A minibinder against the GyrI-like domain-containing protein of Timonella senegalensis

Target sequence: MPAVSGGQGFPEPQVVIGSAQDVAMVRAVVEVDKIPAFYDRAYPLLFGSLGARGIAPAGAPMGISFCAPTTTIELGAAVPVAGPVSDDGEVVAFALPGGPAAKVRFRGSYEQLPAVYSHIRSWLVNNGYTPGTVSWEQYVTEPGGDPEQNITDVFWAIG

Starting design: MITFRFKAKNSEKSFRELFEELEKVNLSEIKKLRIYQTIRLLAEAGLDFDLDIDDDLNITFRIIR

Folding the sequences together gives this model.
């Protein structure tokens, strides 16, 4: 459903061609009303596992949606790593495939995330691209500081 | 306790009203992130829902059929 919800003031998306990227990830199919519980469990599990093994992240944490949502969605809580890591229970090695995506880096409060995603999707359609089913965000700044100084990279794969 | 109803048919209005309601509560940035991560996907799915925030700042979503 196209919803134009104030894309004015967001940066124009850039098409980027990503390289394949190794991550450590907790991945699950969840009910969409249980998404907070998933992330609240998954990130501590992810970072706890890496910390216990002395594995340093190679980049900022990610939230990945692997499919178009219905009442369920397949999600990943992930962080880049320098190379494939050994599996540790639910924390698995995964190679994110590369490929084309629309990217927006936005500065501002997380309340604007839904509008940023709508902006990217509308831009893709209006410019003749097919939005893919995979989308993700990368939290360049840590949550907990001044909300107006948050930097979040938002990506939508091109189908 | 705050209860907010989100209507996918009027998503822009619902987001605006939600923003106003959430300013009344002292939520951590992480809880705000979880709310907006979830709402983006619920809205993409075309789902109506209630969001409850209790006095201990616990967050509950209930999908409306």
């Amino acid at each position: 459903m196209p919803a134009v919800s104030g894309g004015q003031g967001f940066p124009e998306p850039q098409v980027v061609i990503g390289s394949a990227q190794d991550v450590a990830m907790v991945r699950a199919v969840v009910e969409v009303d249980k998404i907070p519980a998933f992330y609240d469990r998954a990130y501590p599990l992810l970072f706890g596992s890496l910390g216990a093994r002395g594995i340093a992240p190679a980049g900022a944490p990610m939230g990945i949606s692997f499919c178009a949502p219905t009442t369920t969605i397949e999600l990943g809580a992930a962080v880049p790593v320098a190379g494939p890591v050994s599996d540790d229970g639910e924390v698995v090695a995964f190679a994110l495939p590369g490929g084309p995506a629309a990217k927006v880096r936005f500065r501002g409060s997380y309340e604007q995330l839904p509008a940023v995603y709508s902006h990217i999707r509308s831009w893709l359609v209006n410019n003749g691209y097919t939005p893919g089913t995979v989308s993700w965000e990368q939290y360049v700044t840590e949550p907990g500081g001044d909300p107006e100084q948050n930097i979040t990279d938002v990506f939508w794969a091109i189908g | 306790m705050i209860t907010f109803r989100f209507k996918a048919k009027n998503s822009e209005k619902s987001f605006r009203e939600l923003f106003e309601e959430l300013e009344k509560v002292n939520l951590s940035e992480i809880k705000k992130l979880r709310i907006y991560q979830t709402i983006r996907l619920l809205a993409e799915a075309g789902l109506d829902f209630d969001l409850d925030i209790d006095d201990d700042l616990n967050i509950t979503f209930r999908i409306i059929r």

The 65-residue starting design met the target mainly through its second helix. Along that helix, Leu33, Tyr36, Gln37 and Arg40 faced a surface containing target Tyr110, Pro114, Glu137 and Tyr139. Binder Arg34 paired with target Asp40, and binder Leu41 lay against target Ile35, Pro69 and Ile73. The first helix reached target Glu111 and Pro114, while the third strand rested on target Asp33 and Pro36.

All structures here were generated by a model, and their effects on binding were computed rather than measured. Every replacement was made in the binder, and each variant was compared with the parent sequence, the best design up to that point.

1. Arg40 to Tyr was combined with Glu44 to Arg. Arg40 had touched target Pro114 and Tyr117 and hydrogen-bonded to Ser135, while Glu44 had lain against target Pro69 and Trp156. The prediction was a far worse binder. Both new side chains kept the packing, but the hydrogen bond disappeared. A rigid ring may have been a poor substitute for arginine's long, flexible donor, although neither replacement was tested alone.

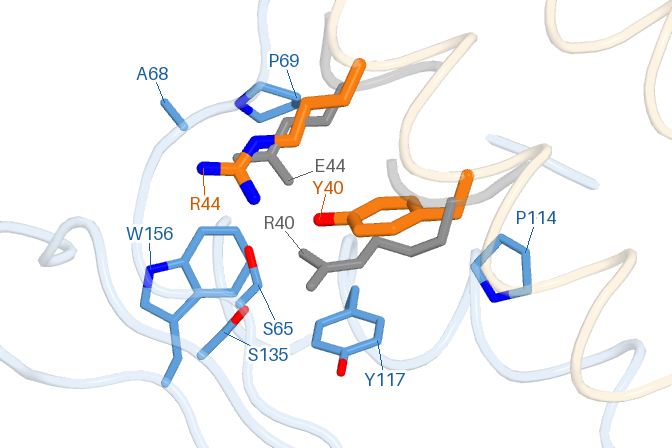
Arg40 to Tyr and Glu44 to Arg near target Pro69, Pro114, Tyr117, Ser135 and Trp156, with old side chains gray, new ones orange and target residues blue. Throughout, dashed lines are the polar contacts of just the one model drawn; the text counts only contacts that most of the models share.

2. Phe19, which rested on target Glu111 from the first helix, was changed to Val. This variant was predicted to bind better and became the parent sequence. Valine only grazed Glu111, so the gain may have come from removing a bulky ring beside a carboxylate that favors water.

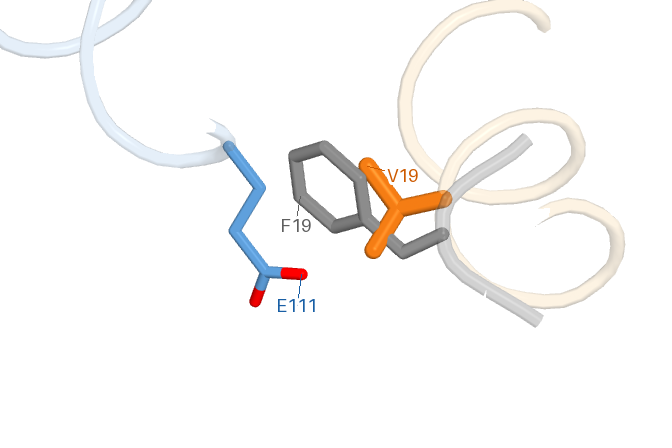
Phe19 to Val beside target Glu111.

3. Gln37 to Leu accompanied Phe61 to Ser. Gln37 had touched target Tyr39 and hydrogen-bonded to Glu137 and Tyr139, and Phe61 had covered target Asp33 and Pro36. Predicted affinity fell. Leucine still met Tyr39 but could not form hydrogen bonds through its side chain. Serine exchanged the ring's packing for a hydrogen bond to the backbone of target Val32. Either loss could have been responsible.

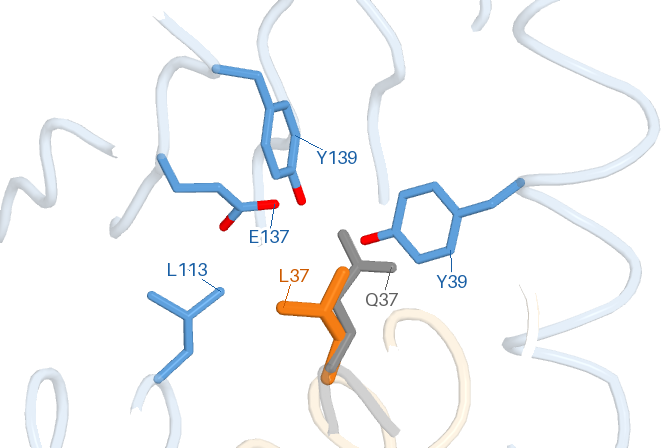
Gln37 to Leu among target Tyr39, Leu113, Glu137 and Tyr139.

4. Glu29 to Trp was paired with Arg40 to His. Glu29 had lain against target Gly144 and Pro147 and hydrogen-bonded to Asn150; Arg40 had engaged target Pro114, Tyr117 and Ser135. The model indicated a far worse binder, with no reliable placement on the target. Tryptophan may have crowded the loop, or histidine may have lacked arginine's reach.

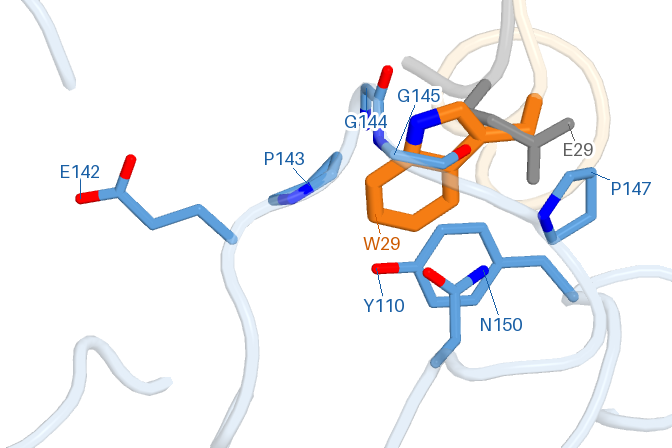
Glu29 to Trp, superimposed on the parent's pose, near target Gly144, Pro147 and Asn150.

5. Tyr36 to Arg and Gln37 to Lys altered the middle of the second helix. Tyr36 had contacted target Tyr110, Glu111 and Pro114, and Gln37 had engaged target Tyr39, Glu137 and Tyr139. The variant was expected to bind far more weakly, and its pose was uncertain. Despite the nearby glutamates, adjacent positive charges were probably costly to bury among aromatic rings.

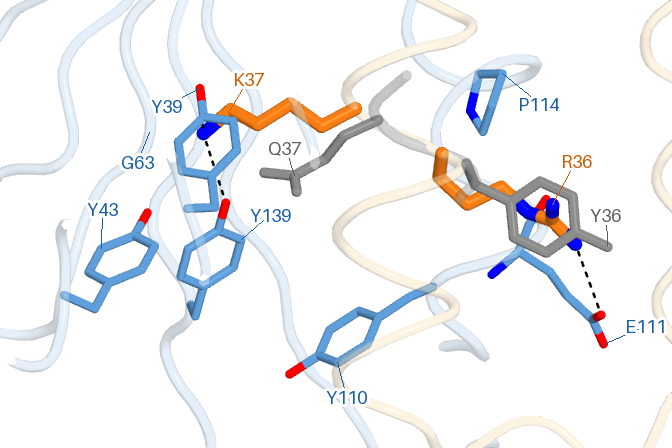
Tyr36 to Arg and Gln37 to Lys near target Tyr39, Tyr110, Glu111, Pro114 and Tyr139.

6. Tyr36 to Pro was tested alone, removing the ring that met target Tyr110, Glu111 and Pro114. Computed affinity dropped sharply, and no dependable complex emerged. Proline lacks the backbone NH that a helix requires, so it probably distorted the main binding helix as well as giving up the aromatic contact.

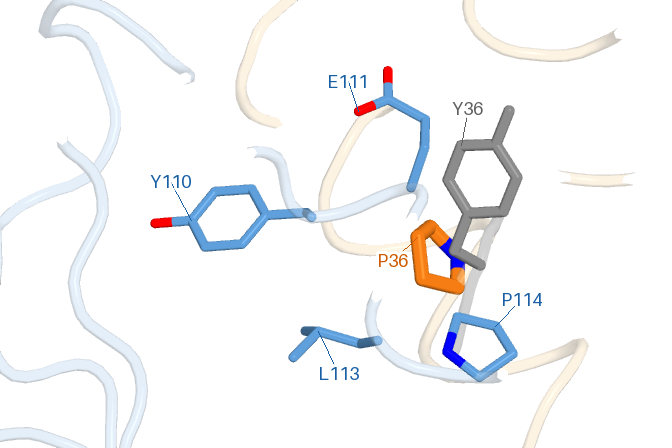
Tyr36 to Pro near target Tyr110, Glu111, Leu113 and Pro114.

7. Glu23 to Arg was combined with Glu44 to Arg. Glu23 had sat close to the like charge of target Glu111, and Glu44 had touched target Pro69. The change was predicted to be about neutral, and the parent sequence was kept. Arg23 formed a salt bridge with Glu111, while Arg44 spread over target Ala68, Pro69 and Trp156. These apparently favorable contacts did not explain the result. The tolerance of Arg44 here did suggest that Tyr40 had been the main liability in variant 1.

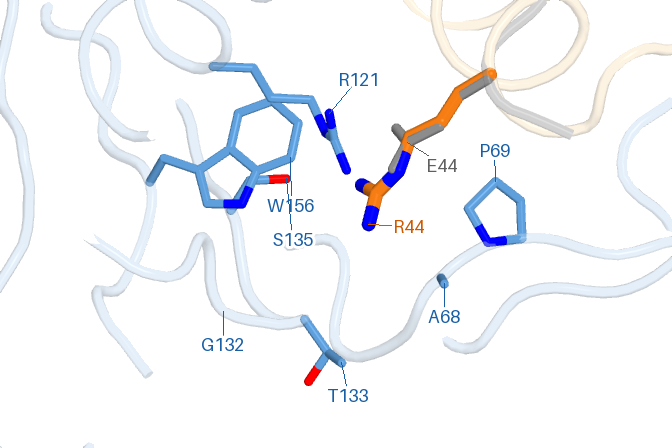
Glu44 to Arg near target Ala68, Pro69, Arg121 and Trp156.

8. Glu12 to Ser accompanied Arg40 to Tyr. Glu12 had made no persistent contact, whereas Arg40 had met target Pro114, Tyr117 and Ser135. The variant was predicted to bind less well. Ser12 brushed target Met1 and Val4, and Tyr40 again packed without bonding to Ser135. Binder Gln37 also lost its hydrogen bonds, and binder Lys31 took over the salt bridge to target Asp40 from Arg34. The tyrosine may therefore have unsettled polar contacts along the helix.

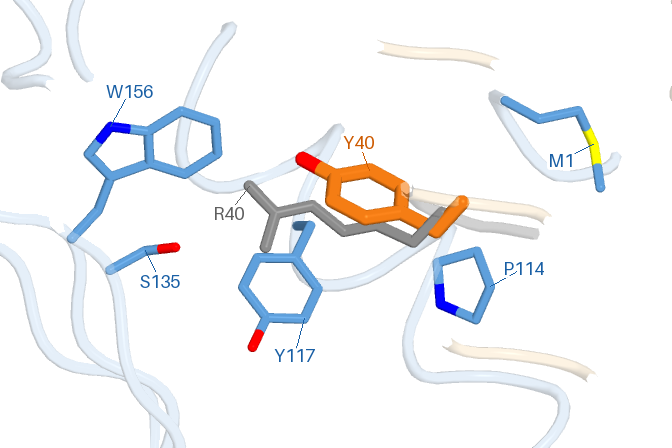
Arg40 to Tyr near target Pro114, Tyr117, Ser135 and Trp156.

9. Glu29 to Gln was paired with Leu41 to Ile. Glu29 had engaged target Gly144, Pro147 and Asn150, and Leu41 had touched target Ile35, Pro69 and Ile73. Predicted affinity improved, and both replacements were carried forward. Gln29 kept the loop packing without the Asn150 hydrogen bond, while Ile41 added target Val32. Binder Arg40 switched from target Ser135 to Ser65, and binder Gln37 released target Glu137. A better fit to the hydrophobic patch or the removal of a charge could each have helped.

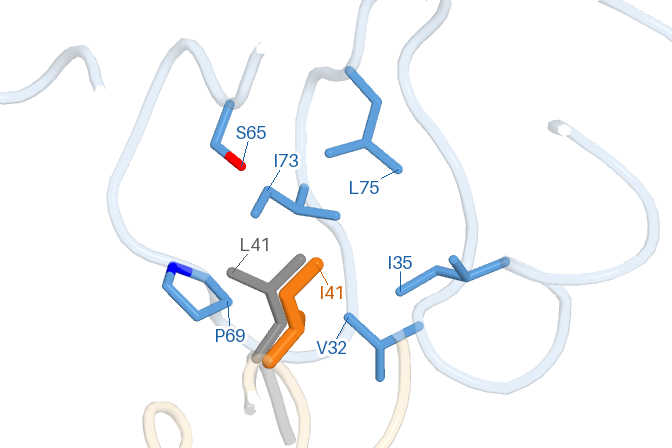
Leu41 to Ile among target Val32, Ile35, Pro69 and Ile73.

10. Phe61 to Gly and Ile63 to Ala trimmed the third strand. Phe61 had covered target Asp33 and Pro36, and Ile63 had met target Val32 and Asp33. The prediction was a much poorer binder. Gly61 scarcely reached Asp33, and Ala63 held no lasting contact. The strand had lost its packing surface, and glycine may also have destabilized it.

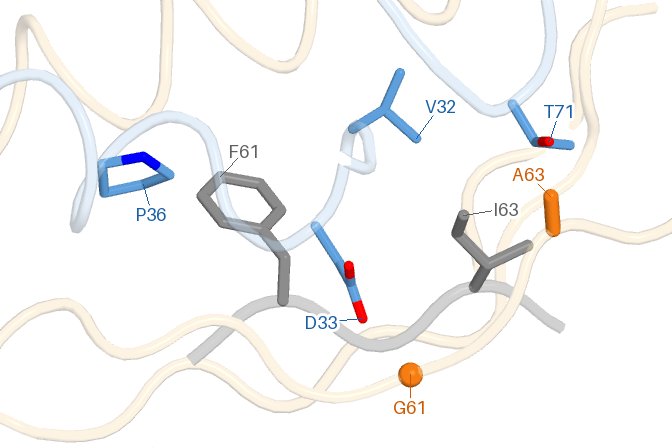
Phe61 to Gly and Ile63 to Ala opposite target Val32, Asp33 and Pro36.

11. Gln37 to Ala was combined with Glu44 to Arg. Gln37 had touched target Tyr39 and hydrogen-bonded to Tyr139, while Glu44 had rested on target Pro69. In the model, binding was far weaker and the binder could not be placed with confidence. Since Arg44 had been tolerated in variant 7, the likelier cause was alanine, which offered neither glutamine's length nor its amide.

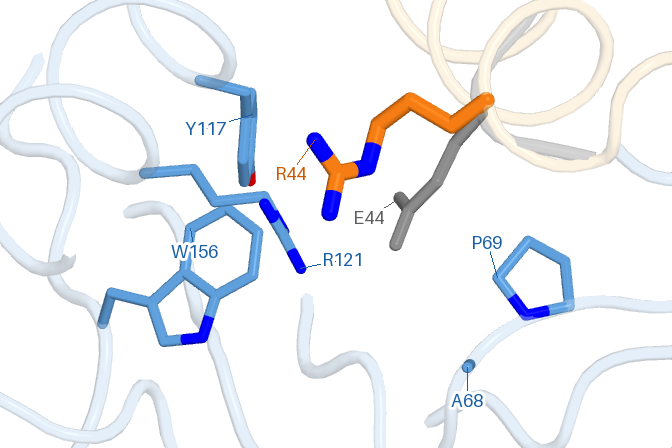
Glu44 to Arg, superimposed on the parent's pose, near target Ala68, Pro69, Arg121 and Trp156.

12. Gln29 to Met accompanied Leu42 to Glu. Gln29 had contacted target Gly144 and Pro147, and Leu42 had lain against target Val32. Computed affinity declined steeply. Met29 retained only Pro147. Glu42 still touched Val32, but binder Ile41 no longer did. A carboxylate against this hydrophobic spot, next to target Asp33, was a plausible penalty, although methionine may have contributed.

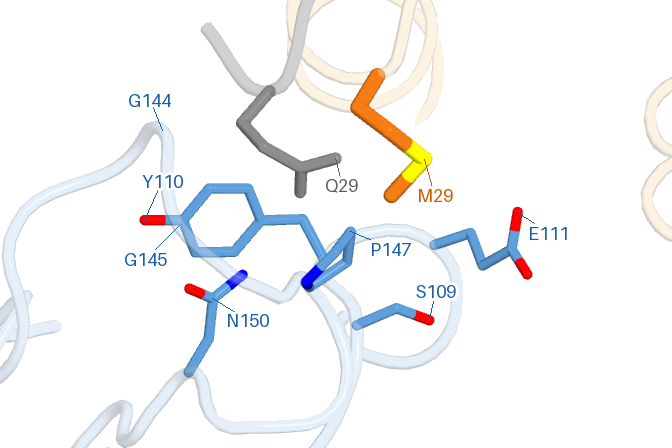
Gln29 to Met near target Tyr110, Gly144, Pro147 and Asn150.

13. Phe15 to Gln was paired with Phe61 to Met. Phe15 had covered target Glu111 and Pro114, and Phe61 had covered target Asp33 and Pro36. The result was predicted to be a worse binder. Each new side chain kept its proline contact but lost the acidic neighbor, suggesting that broad rings covered these surfaces better than flexible chains.

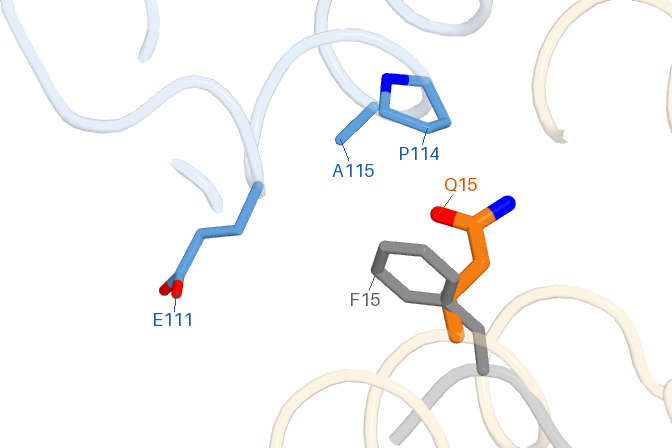
Phe15 to Gln beside target Glu111, Pro114 and Ala115.

14. Arg34 to Glu was combined with Leu42 to Pro. Arg34 had lain along target Pro36, Tyr39 and Tyr43 and formed a salt bridge with Asp40; Leu42 had touched target Val32. The variant was expected to bind far worse, and no trustworthy pose was found. Glutamate would repel Asp40 and proline would disturb the helix, so either might have sufficed.

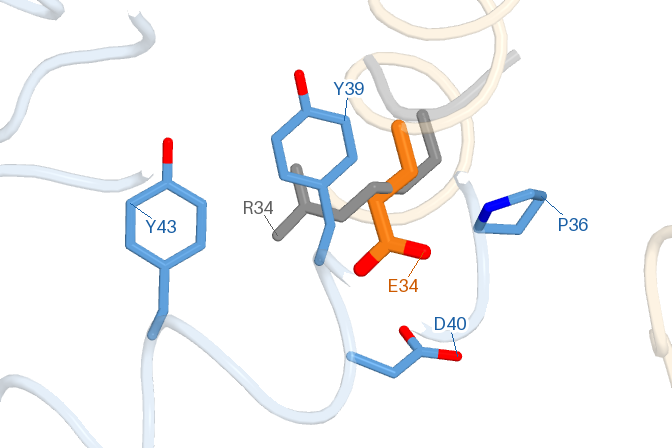
Arg34 to Glu near target Pro36, Tyr39, Asp40 and Tyr43.

15. Ile41 to Val accompanied Ala43 to Met. Ile41 had contacted target Val32, Ile35, Pro69 and Ile73, while Ala43 had no regular partner. Predicted affinity rose, and this variant became the parent sequence. Valine kept the same partners, methionine reached target Pro114, and binder Ile63 gained a backbone hydrogen bond to target Asp33. Added nonpolar contact or closer seating may have explained the gain, but the replacements were not separated.

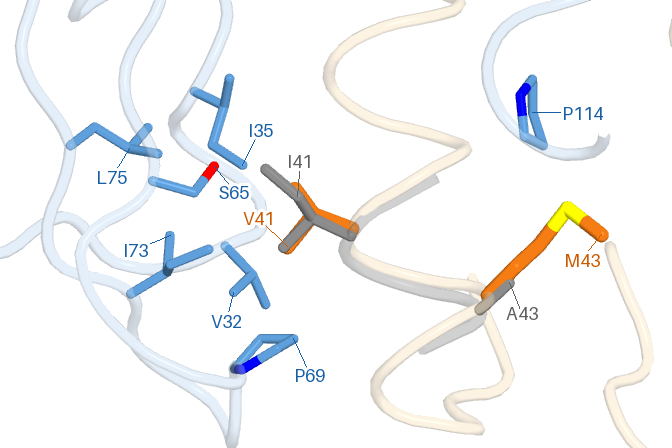
Ile41 to Val and Ala43 to Met near target Val32, Ile35, Pro69, Ile73 and Pro114.

16. Tyr36, then resting on target Tyr110 and Glu111, was changed to Lys. The model pointed to a far worse binder. Lysine touched target Tyr110, Leu113 and Pro114 and formed a salt bridge with Glu137, while binder Gln29, Arg34 and Val41 each lost some packing. The ion pair probably could not repay the cost of burying a charge and losing the ring.

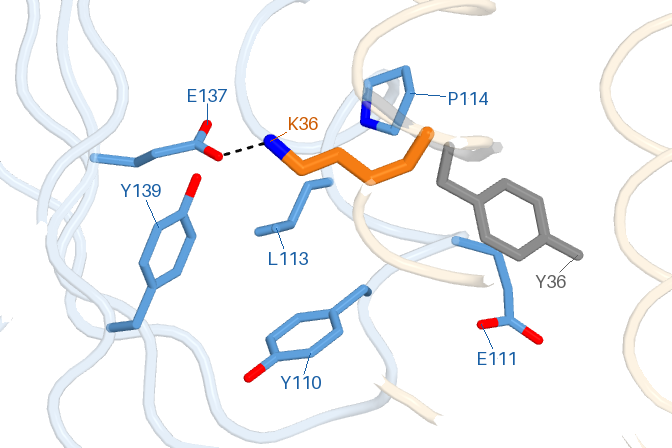
Tyr36 to Lys among target Tyr110, Leu113, Pro114 and Glu137.

The best design overall was variant 15, which differed from the start by Phe19 to Val, Glu29 to Gln, Leu41 to Val and Ala43 to Met. It had a confidently modelled interface and was predicted to bind far better than the starting design.

Final design: MITFRFKAKNSEKSFRELVEELEKVNLSQIKKLRIYQTIRVLMEAGLDFDLDIDDDLNITFRIIR

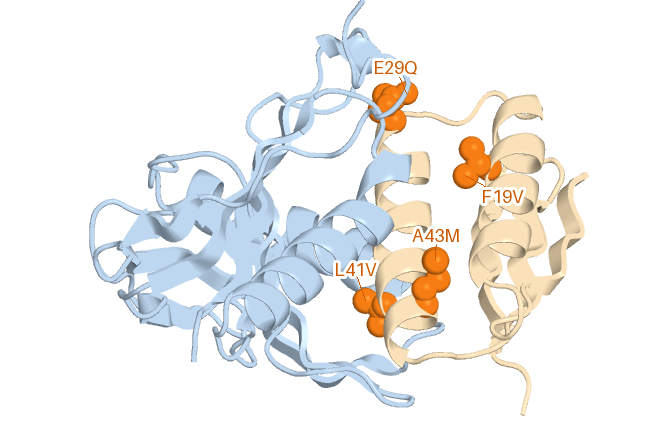
The final complex, with the target pale blue, the binder pale orange and the side chains that differ from the start shown as orange spheres.

For this target, the predictions favored an unbroken helix carrying an aromatic ring at binder position 36 against target Tyr110, and glutamine at 37 bonded to target Tyr139. They also favored arginine at binder positions 34 and 40, the first paired with target Asp40 and the second reaching target Ser65 or Ser135. The hydrophobic patch around target Val32 and Ile35 suited a compact, branched side chain at binder position 41, with leucine at 42.

Around this core, the preferred binder had Phe15 and Met43 on target Pro114, a small residue at 19, a neutral amide at 29, and Phe61 and Ile63 covering the stretch from target Val32 to Pro36. Most of these preferences were inferred from paired replacements. The predictions argued against proline in the binding helix, charge at binder positions 36, 37 or 42, rings at 40 and truncation of the strand's side chains. New salt bridges, even where they formed, brought no predicted gain.